# Fitting a Helical Minibinder to a Rieske Protein

A methionine in a surface loop is the landmark of this site on a Rieske (2Fe-2S) protein from Gammaproteobacteria. Around it lie a cluster of aromatic side chains and a short helix bearing tryptophan, leucine and valine. The starting design, a 64-residue minibinder, lays its first helix across the short helix and the aromatic cluster, while its second helix meets the methionine.

Target sequence: MKVQAARVDDIAEGTSKCVKLDGLRILLVKEKGEIFALENKCPHFGLSMEKGPISNGNITCPWHGSSFDVKTGANVDWVNSVAGIALPRWSQKLVAMGKEPQAVRTFPVTVENGSVFVNTA

Starting binder sequence: GPPLSEEDEEAIALAYAHNYYIARRNGASPEIVERARRYFERFVRYYRRRNPRLVERVLRIVEQ

Folding the sequences together gives this model.
Amino acid sequence: MKVQAARVDDIAEGTSKCVKLDGLRILLVKEKGEIFALENKCPHFGLSMEKGPISNGNITCPWHGSSFDVKTGANVDWVNSVAGIALPRWSQKLVAMGKEPQAVRTFPVTVENGSVFVNTA
Amino acid sequence: GPPLSEEDEEAIALAYAHNYYIARRNGASPEIVERARRYFERFVRYYRRRNPRLVERVLRIVEQ
Repeated sequence: MKVQAARVDDIAEGTSKCVKLDGLRILLVKEKGEIFALENKCPHFGLSMEKGPISNGNITCPWHGSSFDVKTGANVDWVNSVAGIALPRWSQKLVAMGKEPQAVRTFPVTVENGSVFVNTA
Repeated sequence: GPPLSEEDEEAIALAYAHNYYIARRNGASPEIVERARRYFERFVRYYRRRNPRLVERVLRIVEQ
């Protein structure tokens, strides 16, 4: 089902906006003029990625530095920091607490007359 | 494997403490909170006599 989520102009280039739709927290990302929708739930701890930086088509979770392709949700890098402190690469699996890399759920987006619609079904 | 350097020991200790603190404070699922607790408690059990100052420090982080 298509649900109106936001206005295109409410989202600045290279930023994100969190909205709640049908009980889901959805992060709308504007990258190179396109709008993408991801579940606002990092697959590591399940926490919000809302304040994560967006660069080169990727969003980086602010909690442990996992990054994901904004178009596909595919994991790009996994758990590399905590509390702003970079971790040695050998420690990744320990800090991830045995959780393996996972993708973020994404949703189809349509833009009509300056309004963003998200298909949450 | 070989003993961790002092710097690596500190980094891992802080990571475990912050993971447990973050999970509890930010609404992670009960499964994630319990997993973070187990990793942290295993660290404390191993290091209590080996590096008591580090253990004391990370207990304060978890309890803040």

All structures and changes in binding described here are computed, not measured, and come from a model that predicts each complex and rates its interface. Each step edits the best design so far, called the incumbent, and is judged against it.

## The edges of the interface

The first step pairs L4F with Y39P, and predicted binding is weaker. In the incumbent, Leu4 of the binder's opening loop touches target Trp90, and Tyr39 of the second helix rests on target Met97. Neither replacement keeps a steady contact, and binder Ala15, Ile32 and Ala36 lose their hold on target Val95, Lys99 and Met97, respectively. Proline may distort the second helix, although the effects of the two edits cannot be separated. Both are discarded.

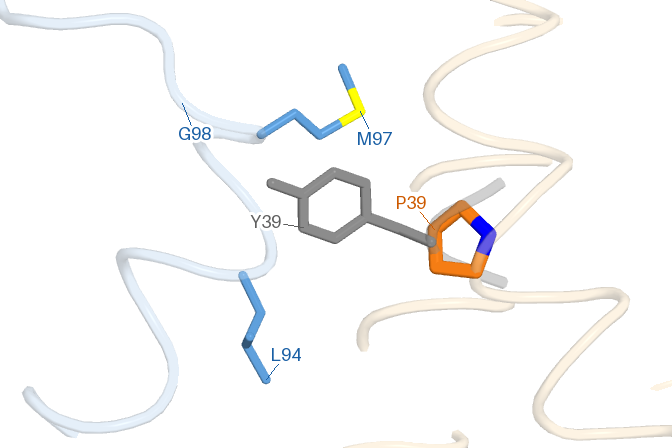
Y39P is shown near target Leu94, Met97 and Gly98, with the old side chain in gray, the new one in orange and target residues in blue. Dashes in these pictures mark polar contacts in a single prediction; some don't hold up in repeat predictions, and the text doesn't count them.

With N26H and R35M, predicted affinity increases, and the pair enters the incumbent. On the first helix, His26 lies against target Leu47 and Trp63, as the asparagine did. On the second, Met35 stays on target Met97 but gives up the arginine's hydrogen bond to that residue's backbone. A ring beside tryptophan and an uncharged chain beside methionine are both plausible improvements, and either could account for the gain.

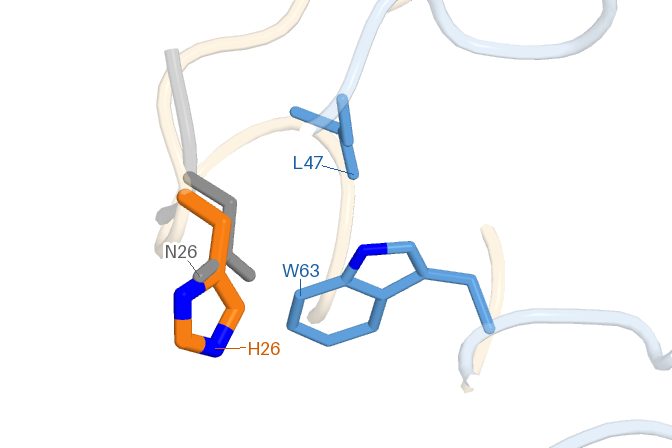
N26H is shown beside target Leu47 and Trp63.

## The first helix and its hydrophobic partners

L14E and A15R together make predicted binding far weaker. These neighbours on the first helix originally touch target Ile85 and Val95, respectively, but after the edits the model cannot place the binder with confidence. A likely cause is that charged groups are costly to bury against hydrocarbon side chains, which cannot replace the water they shed. The incumbent stands.

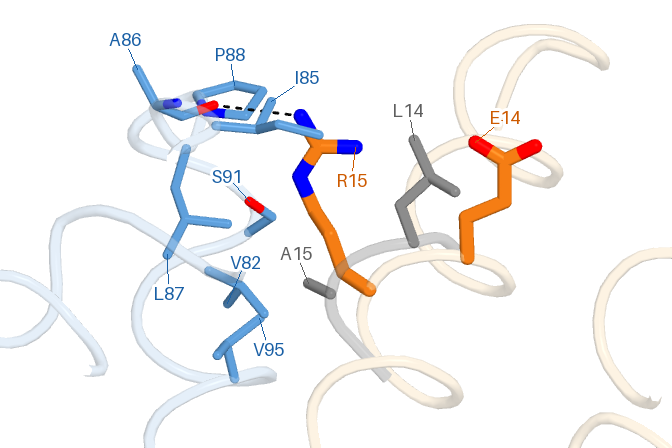
A15R and L14E are shown with the surrounding target residues, including Ile85, Leu87 and Val95.

The next step combines A15I with M35F and is far inferior by the score, so the pair is dropped. Binder Ile15 reaches target Leu87 and Leu94 as well as Val95, whereas Phe35 only grazes target Met97. Elsewhere, binder Ala11, Asn19 and Ala28 gain contacts, and Tyr16 leaves target Leu94. A rigid ring may follow Met97 less well than a flexible chain, but this step isolates neither edit. It does show that a wider spread of contacts need not improve a design.

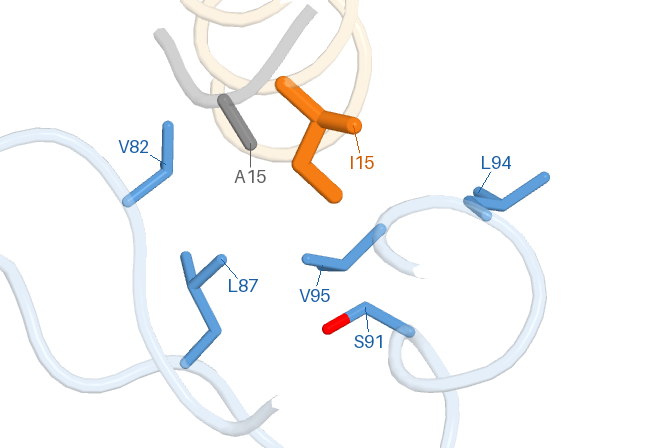
A15I is shown among target Val82, Leu87, Ser91, Leu94 and Val95.

Predicted affinity decreases with L14I and A23V, and neither is kept. Binder Ile14 loses the leucine's contact with target Ile85, while Val23 remains on target Phe45. Nearby, binder Ile22 shifts from target Phe45 to Leu47, and binder His26 loses Leu47. The extra bulk at position 23 may disturb its neighbours, though the loss at position 14 could matter as much.

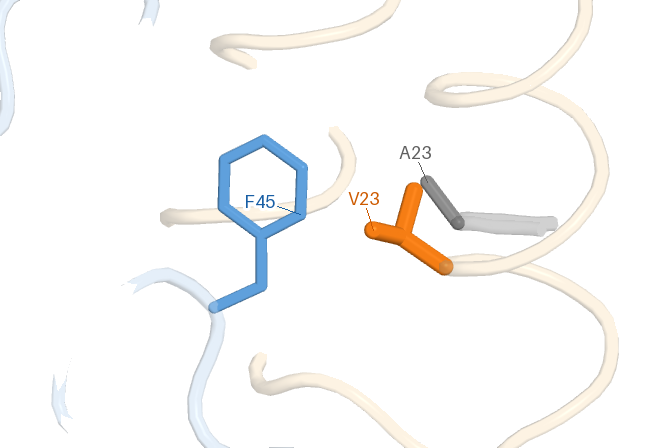
A23V is shown against target Phe45.

A11I and Y46F give stronger predicted binding, and both are carried forward. Ile11, on the first helix, touches target Pro88 just as the alanine did, while position 46 on the second helix has no lasting contact with the target before or after. Isoleucine may cover the proline ring more fully, or phenylalanine may benefit the binder's own fold. The contacts do not settle the question.

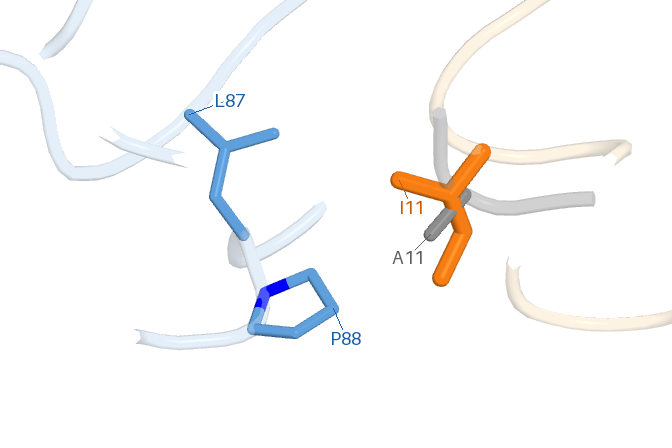
A11I is shown next to target Leu87 and Pro88.

## The second helix and the methionine loop

When D8E is combined with I32H, predicted affinity decreases sharply, and the incumbent is retained. Binder Glu8 keeps the aspartate's contact with target Trp90. His32 stays on target Phe45 and adds a hydrogen bond to the backbone of target His44, but loses the isoleucine's contact with Lys99. Amid other rearrangements, binder Asn19 loses its hydrogen bond to the backbone of target Val95, and binder His26 leaves target Leu47. The new polar contact seems a poor exchange for the old arrangement.

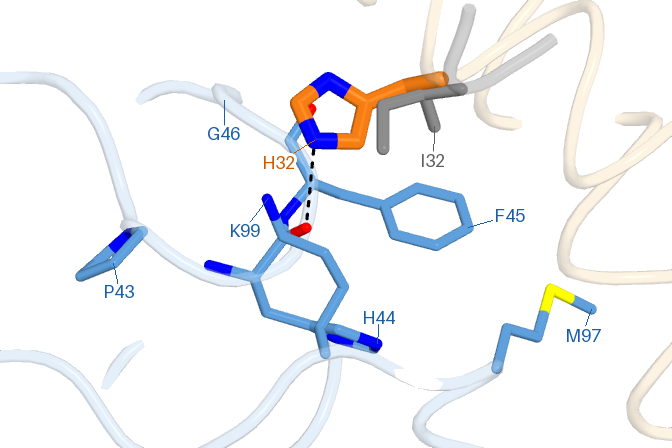
I32H is shown with nearby target residues, including His44, Phe45, Met97 and Lys99.

Y39I, made alone, is superior by the score and joins the incumbent. Both the old and the new side chain rest on target Met97, so no change of partner explains the result. A compact aliphatic group may simply fit beside the methionine more easily than a large ring tipped with a hydroxyl.

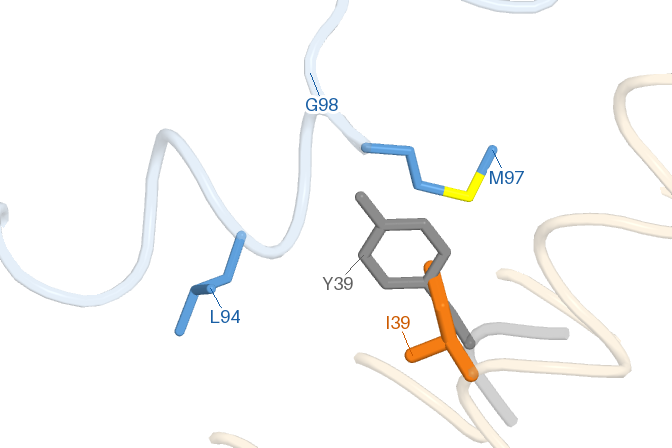
Y39I is shown near target Leu94, Met97 and Gly98.

One turn earlier on the same helix, A36F makes predicted binding much weaker. Binder Ala36 sits directly against target Met97, and with phenylalanine in its place no reliable complex emerges. Where a methyl group already reaches the target, there is probably too little room for a ring. The alanine stays.

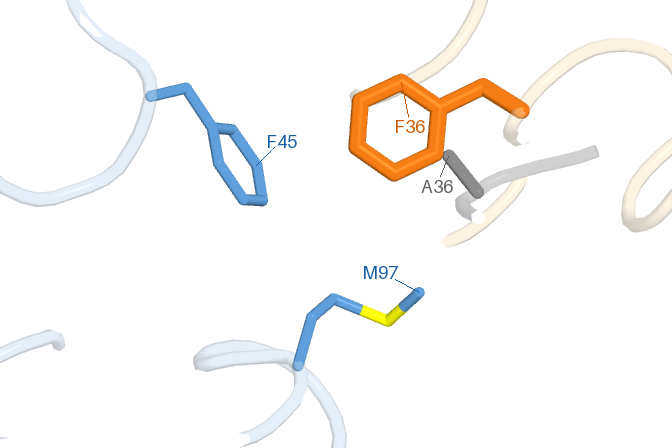
A36F is shown with target Phe45 and Met97.

## The centre of the binding face

The next step makes A15I on its own, and predicted affinity increases. Where the alanine touched only target Val95, isoleucine also reaches Leu87 and Leu94, apparently filling a hydrophobic hollow. Binder Ile11, His18 and Asn19 gain contacts with target Trp90, Val82 and Met97, respectively, while binder Leu4 and Leu14 release target Trp90 and Ile85. The edit is carried forward. Its success suggests that M35F was the liability in the earlier pair, although the incumbent has changed in between.

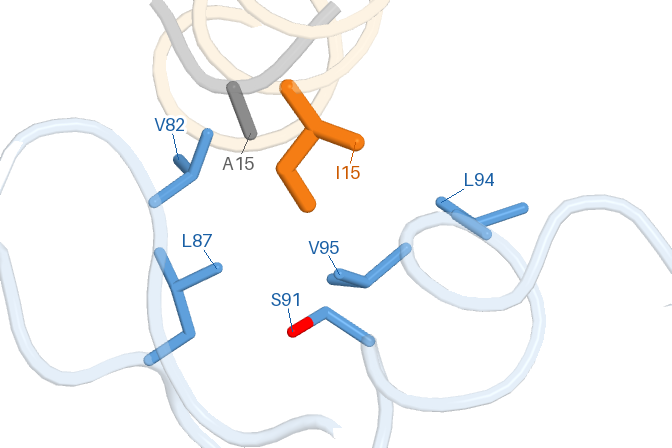
A15I is shown facing target Leu87, Leu94 and Val95, with Val82 and Ser91 nearby.

I15P with H18D is far inferior by the score and is set aside. In the incumbent, Ile15 lies among target Leu87, Leu94 and Val95, and His18 covers target Val82 and Ala83. The edited binder has no dependable placement. Proline lacks the backbone hydrogen that a helix uses for bonding, and aspartate brings charge to a nonpolar patch, so either could be responsible.

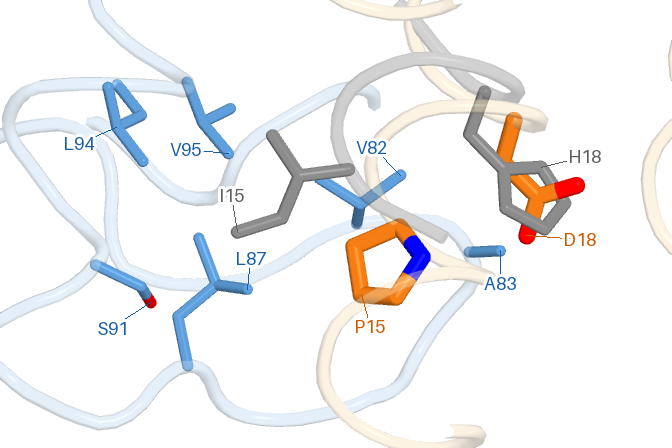
I15P and H18D are shown with target residues including Val82, Ala83, Leu87, Leu94 and Val95.

Under A36I, predicted affinity decreases steeply. Binder Ile36 keeps target Met97 and adds Phe45, and binder Tyr16 also reaches Met97, so the contacts alone do not explain the loss. Taken with A36F, the result suggests that a larger side chain here prevents the second helix from seating properly, even when it is hydrophobic. The incumbent keeps Ala36.

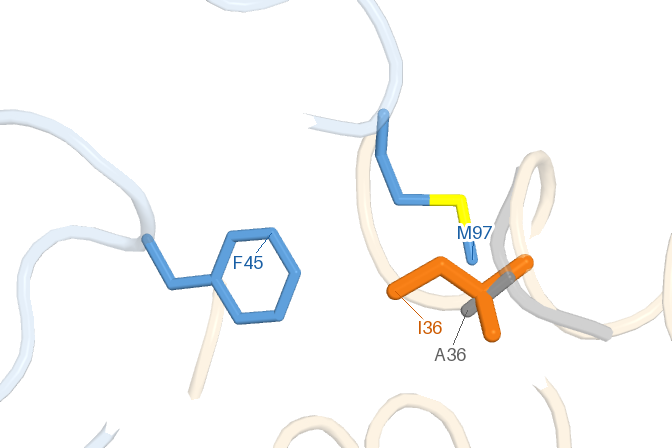
A36I is shown beside target Phe45 and Met97.

I12V and A23Q, both on the first helix, leave predicted binding far weaker and are not adopted. Binder Val12 retains the isoleucine's partners, target Trp90 and Leu94, but Gln23 scarcely meets target Phe45, on which the alanine rested. Binder Ile32 also loses target Lys99, while Leu14 gains target Val82. A long polar chain may be unable to sit where alanine does, although the shorter valine could also cover its partners less well.

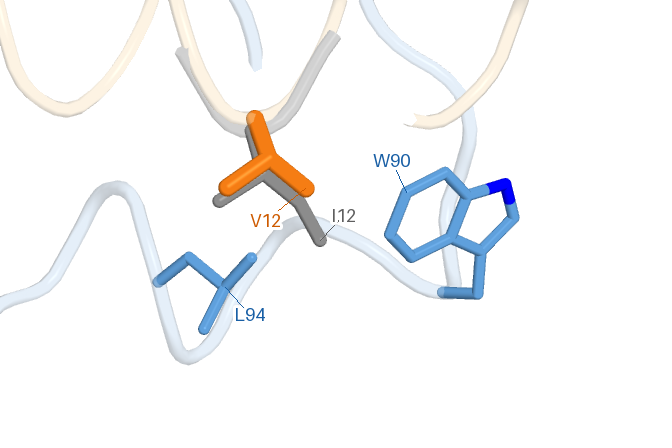
I12V is shown against target Trp90 and Leu94.

## From the tryptophan edge to the aromatic cluster

D8E alone leaves predicted affinity essentially unchanged, and the incumbent keeps Asp8. Either acidic side chain, near the start of the first helix, lies against target Trp90, so this edge appears to tolerate the extra length. By inference, I32H is the likelier cause of the loss when the two were paired, though that step began from an earlier incumbent.

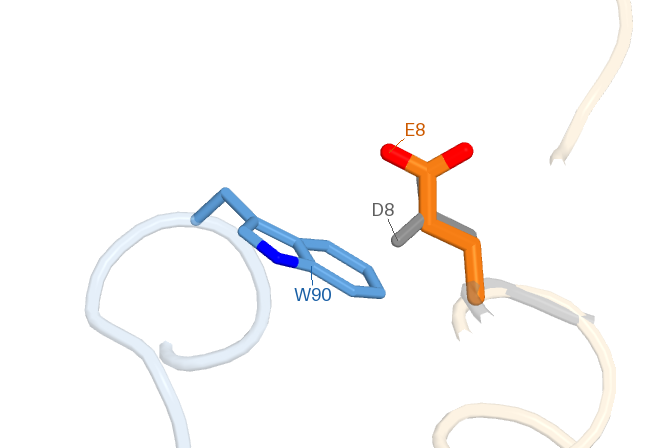
D8E is shown beside target Trp90.

With N19F, predicted binding is far weaker. Binder Asn19, midway along the first helix, touches target Phe45 and Met97 and forms hydrogen bonds to target His64 and the backbone of Val95. With phenylalanine there, the model finds no convincing arrangement of the two proteins. The ring can form neither bond and needs more space, so both lost polarity and crowding may contribute. The asparagine is retained.

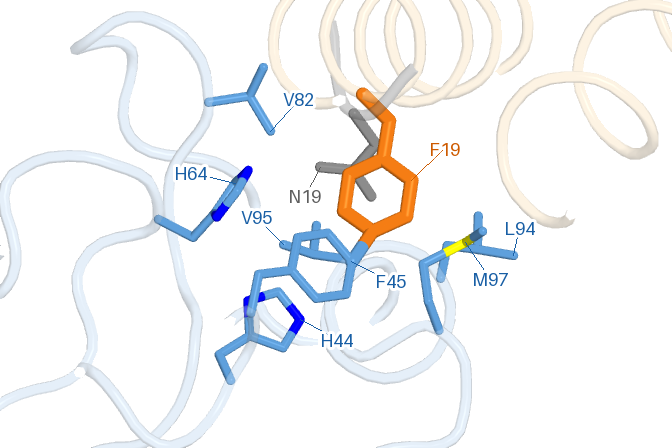
N19F is shown among target residues including Phe45, His64, Val95 and Met97.

Y16P and I22M produce a design that is much inferior by the score, and both are rejected. Binder Pro16 still touches target Leu94, as the tyrosine did. Met22 keeps target Trp63 but trades the isoleucine's Phe45 and His64 for Val82 and Ala83. Binder Ile12 and Ile32 also lose target Leu94 and Lys99, respectively. Strain from a proline within the helix and withdrawal from the aromatic cluster are both reasonable explanations.

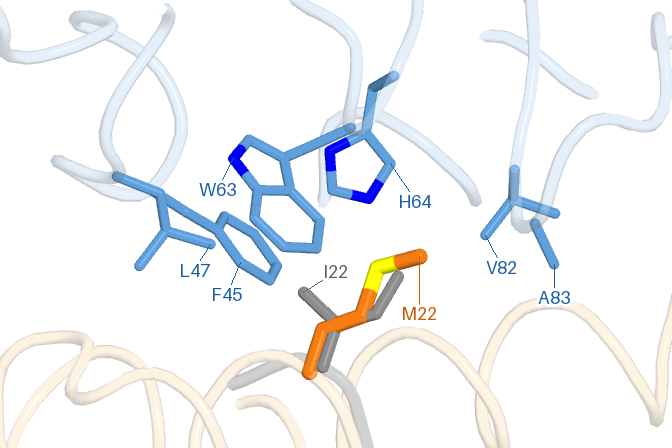
I22M is shown with target Phe45, Leu47, Trp63, His64, Val82 and Ala83.

After H18L, predicted binding is about the same. Binder Leu18 keeps target Val82 and loses Ala83, while binder Leu14 regains target Ile85. These changes may offset each other, and the histidine's polar atoms seem dispensable on this nonpolar patch. With no gain, the incumbent keeps His18.

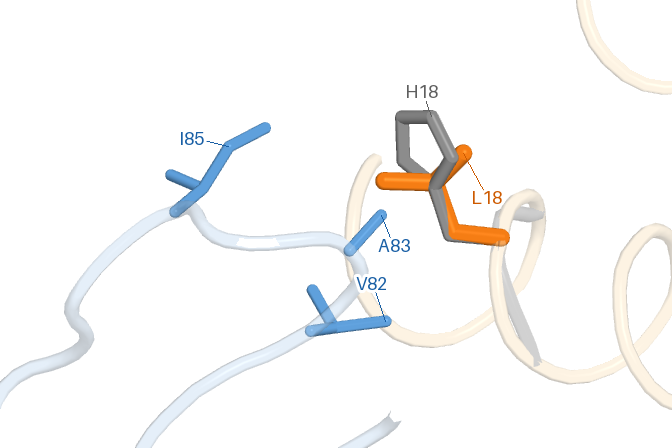
H18L is shown near target Val82, Ala83 and Ile85.

## The interface as a whole

The best design overall carries A11I, A15I, N26H, R35M, Y39I and Y46F. Its predicted binding is far stronger than that of the starting design, and its interface is modelled with confidence.

Final binder sequence: GPPLSEEDEEIIALIYAHNYYIARRHGASPEIVEMARRIFERFVRFYRRRNPRLVERVLRIVEQ

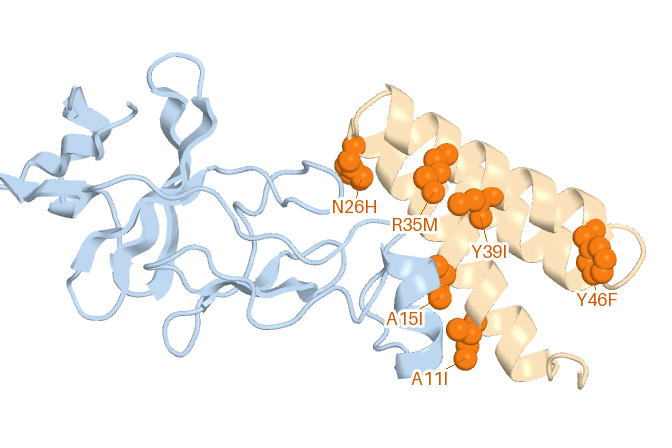
The final complex is shown with the target in pale blue, the binder in pale orange and the side chains that differ from the start as orange spheres.

The predictions favor a largely hydrophobic face built around a small polar anchor. That anchor is binder Asn19, which bonds to target His64 and the Val95 backbone. On one side, isoleucines at binder positions 11, 12 and 15 cover target Leu87, Pro88, Trp90, Leu94 and Val95, with the clearest evidence for Ile15. On the other, binder Ile22, Ala23 and His26 fit the cluster around target Phe45 and Trp63, although these positions were only ever changed in pairs of edits.

On the second helix, the predictions favor isoleucine at 32 against target Phe45 and Lys99, with methionine at 35 and a small alanine at 36 against target Met97. Isoleucine is also preferred to tyrosine at 39, even though it is not among the final complex's steady contacts. Binder positions 8 and 18 allow some latitude, accepting glutamate and leucine. The clearest things to avoid are added bulk at 36 and a large nonpolar ring at 19. Paired edits also argue against proline within either helix, charge at 14, 15 or 18, larger residues at 23, histidine at 32 and phenylalanine at 35.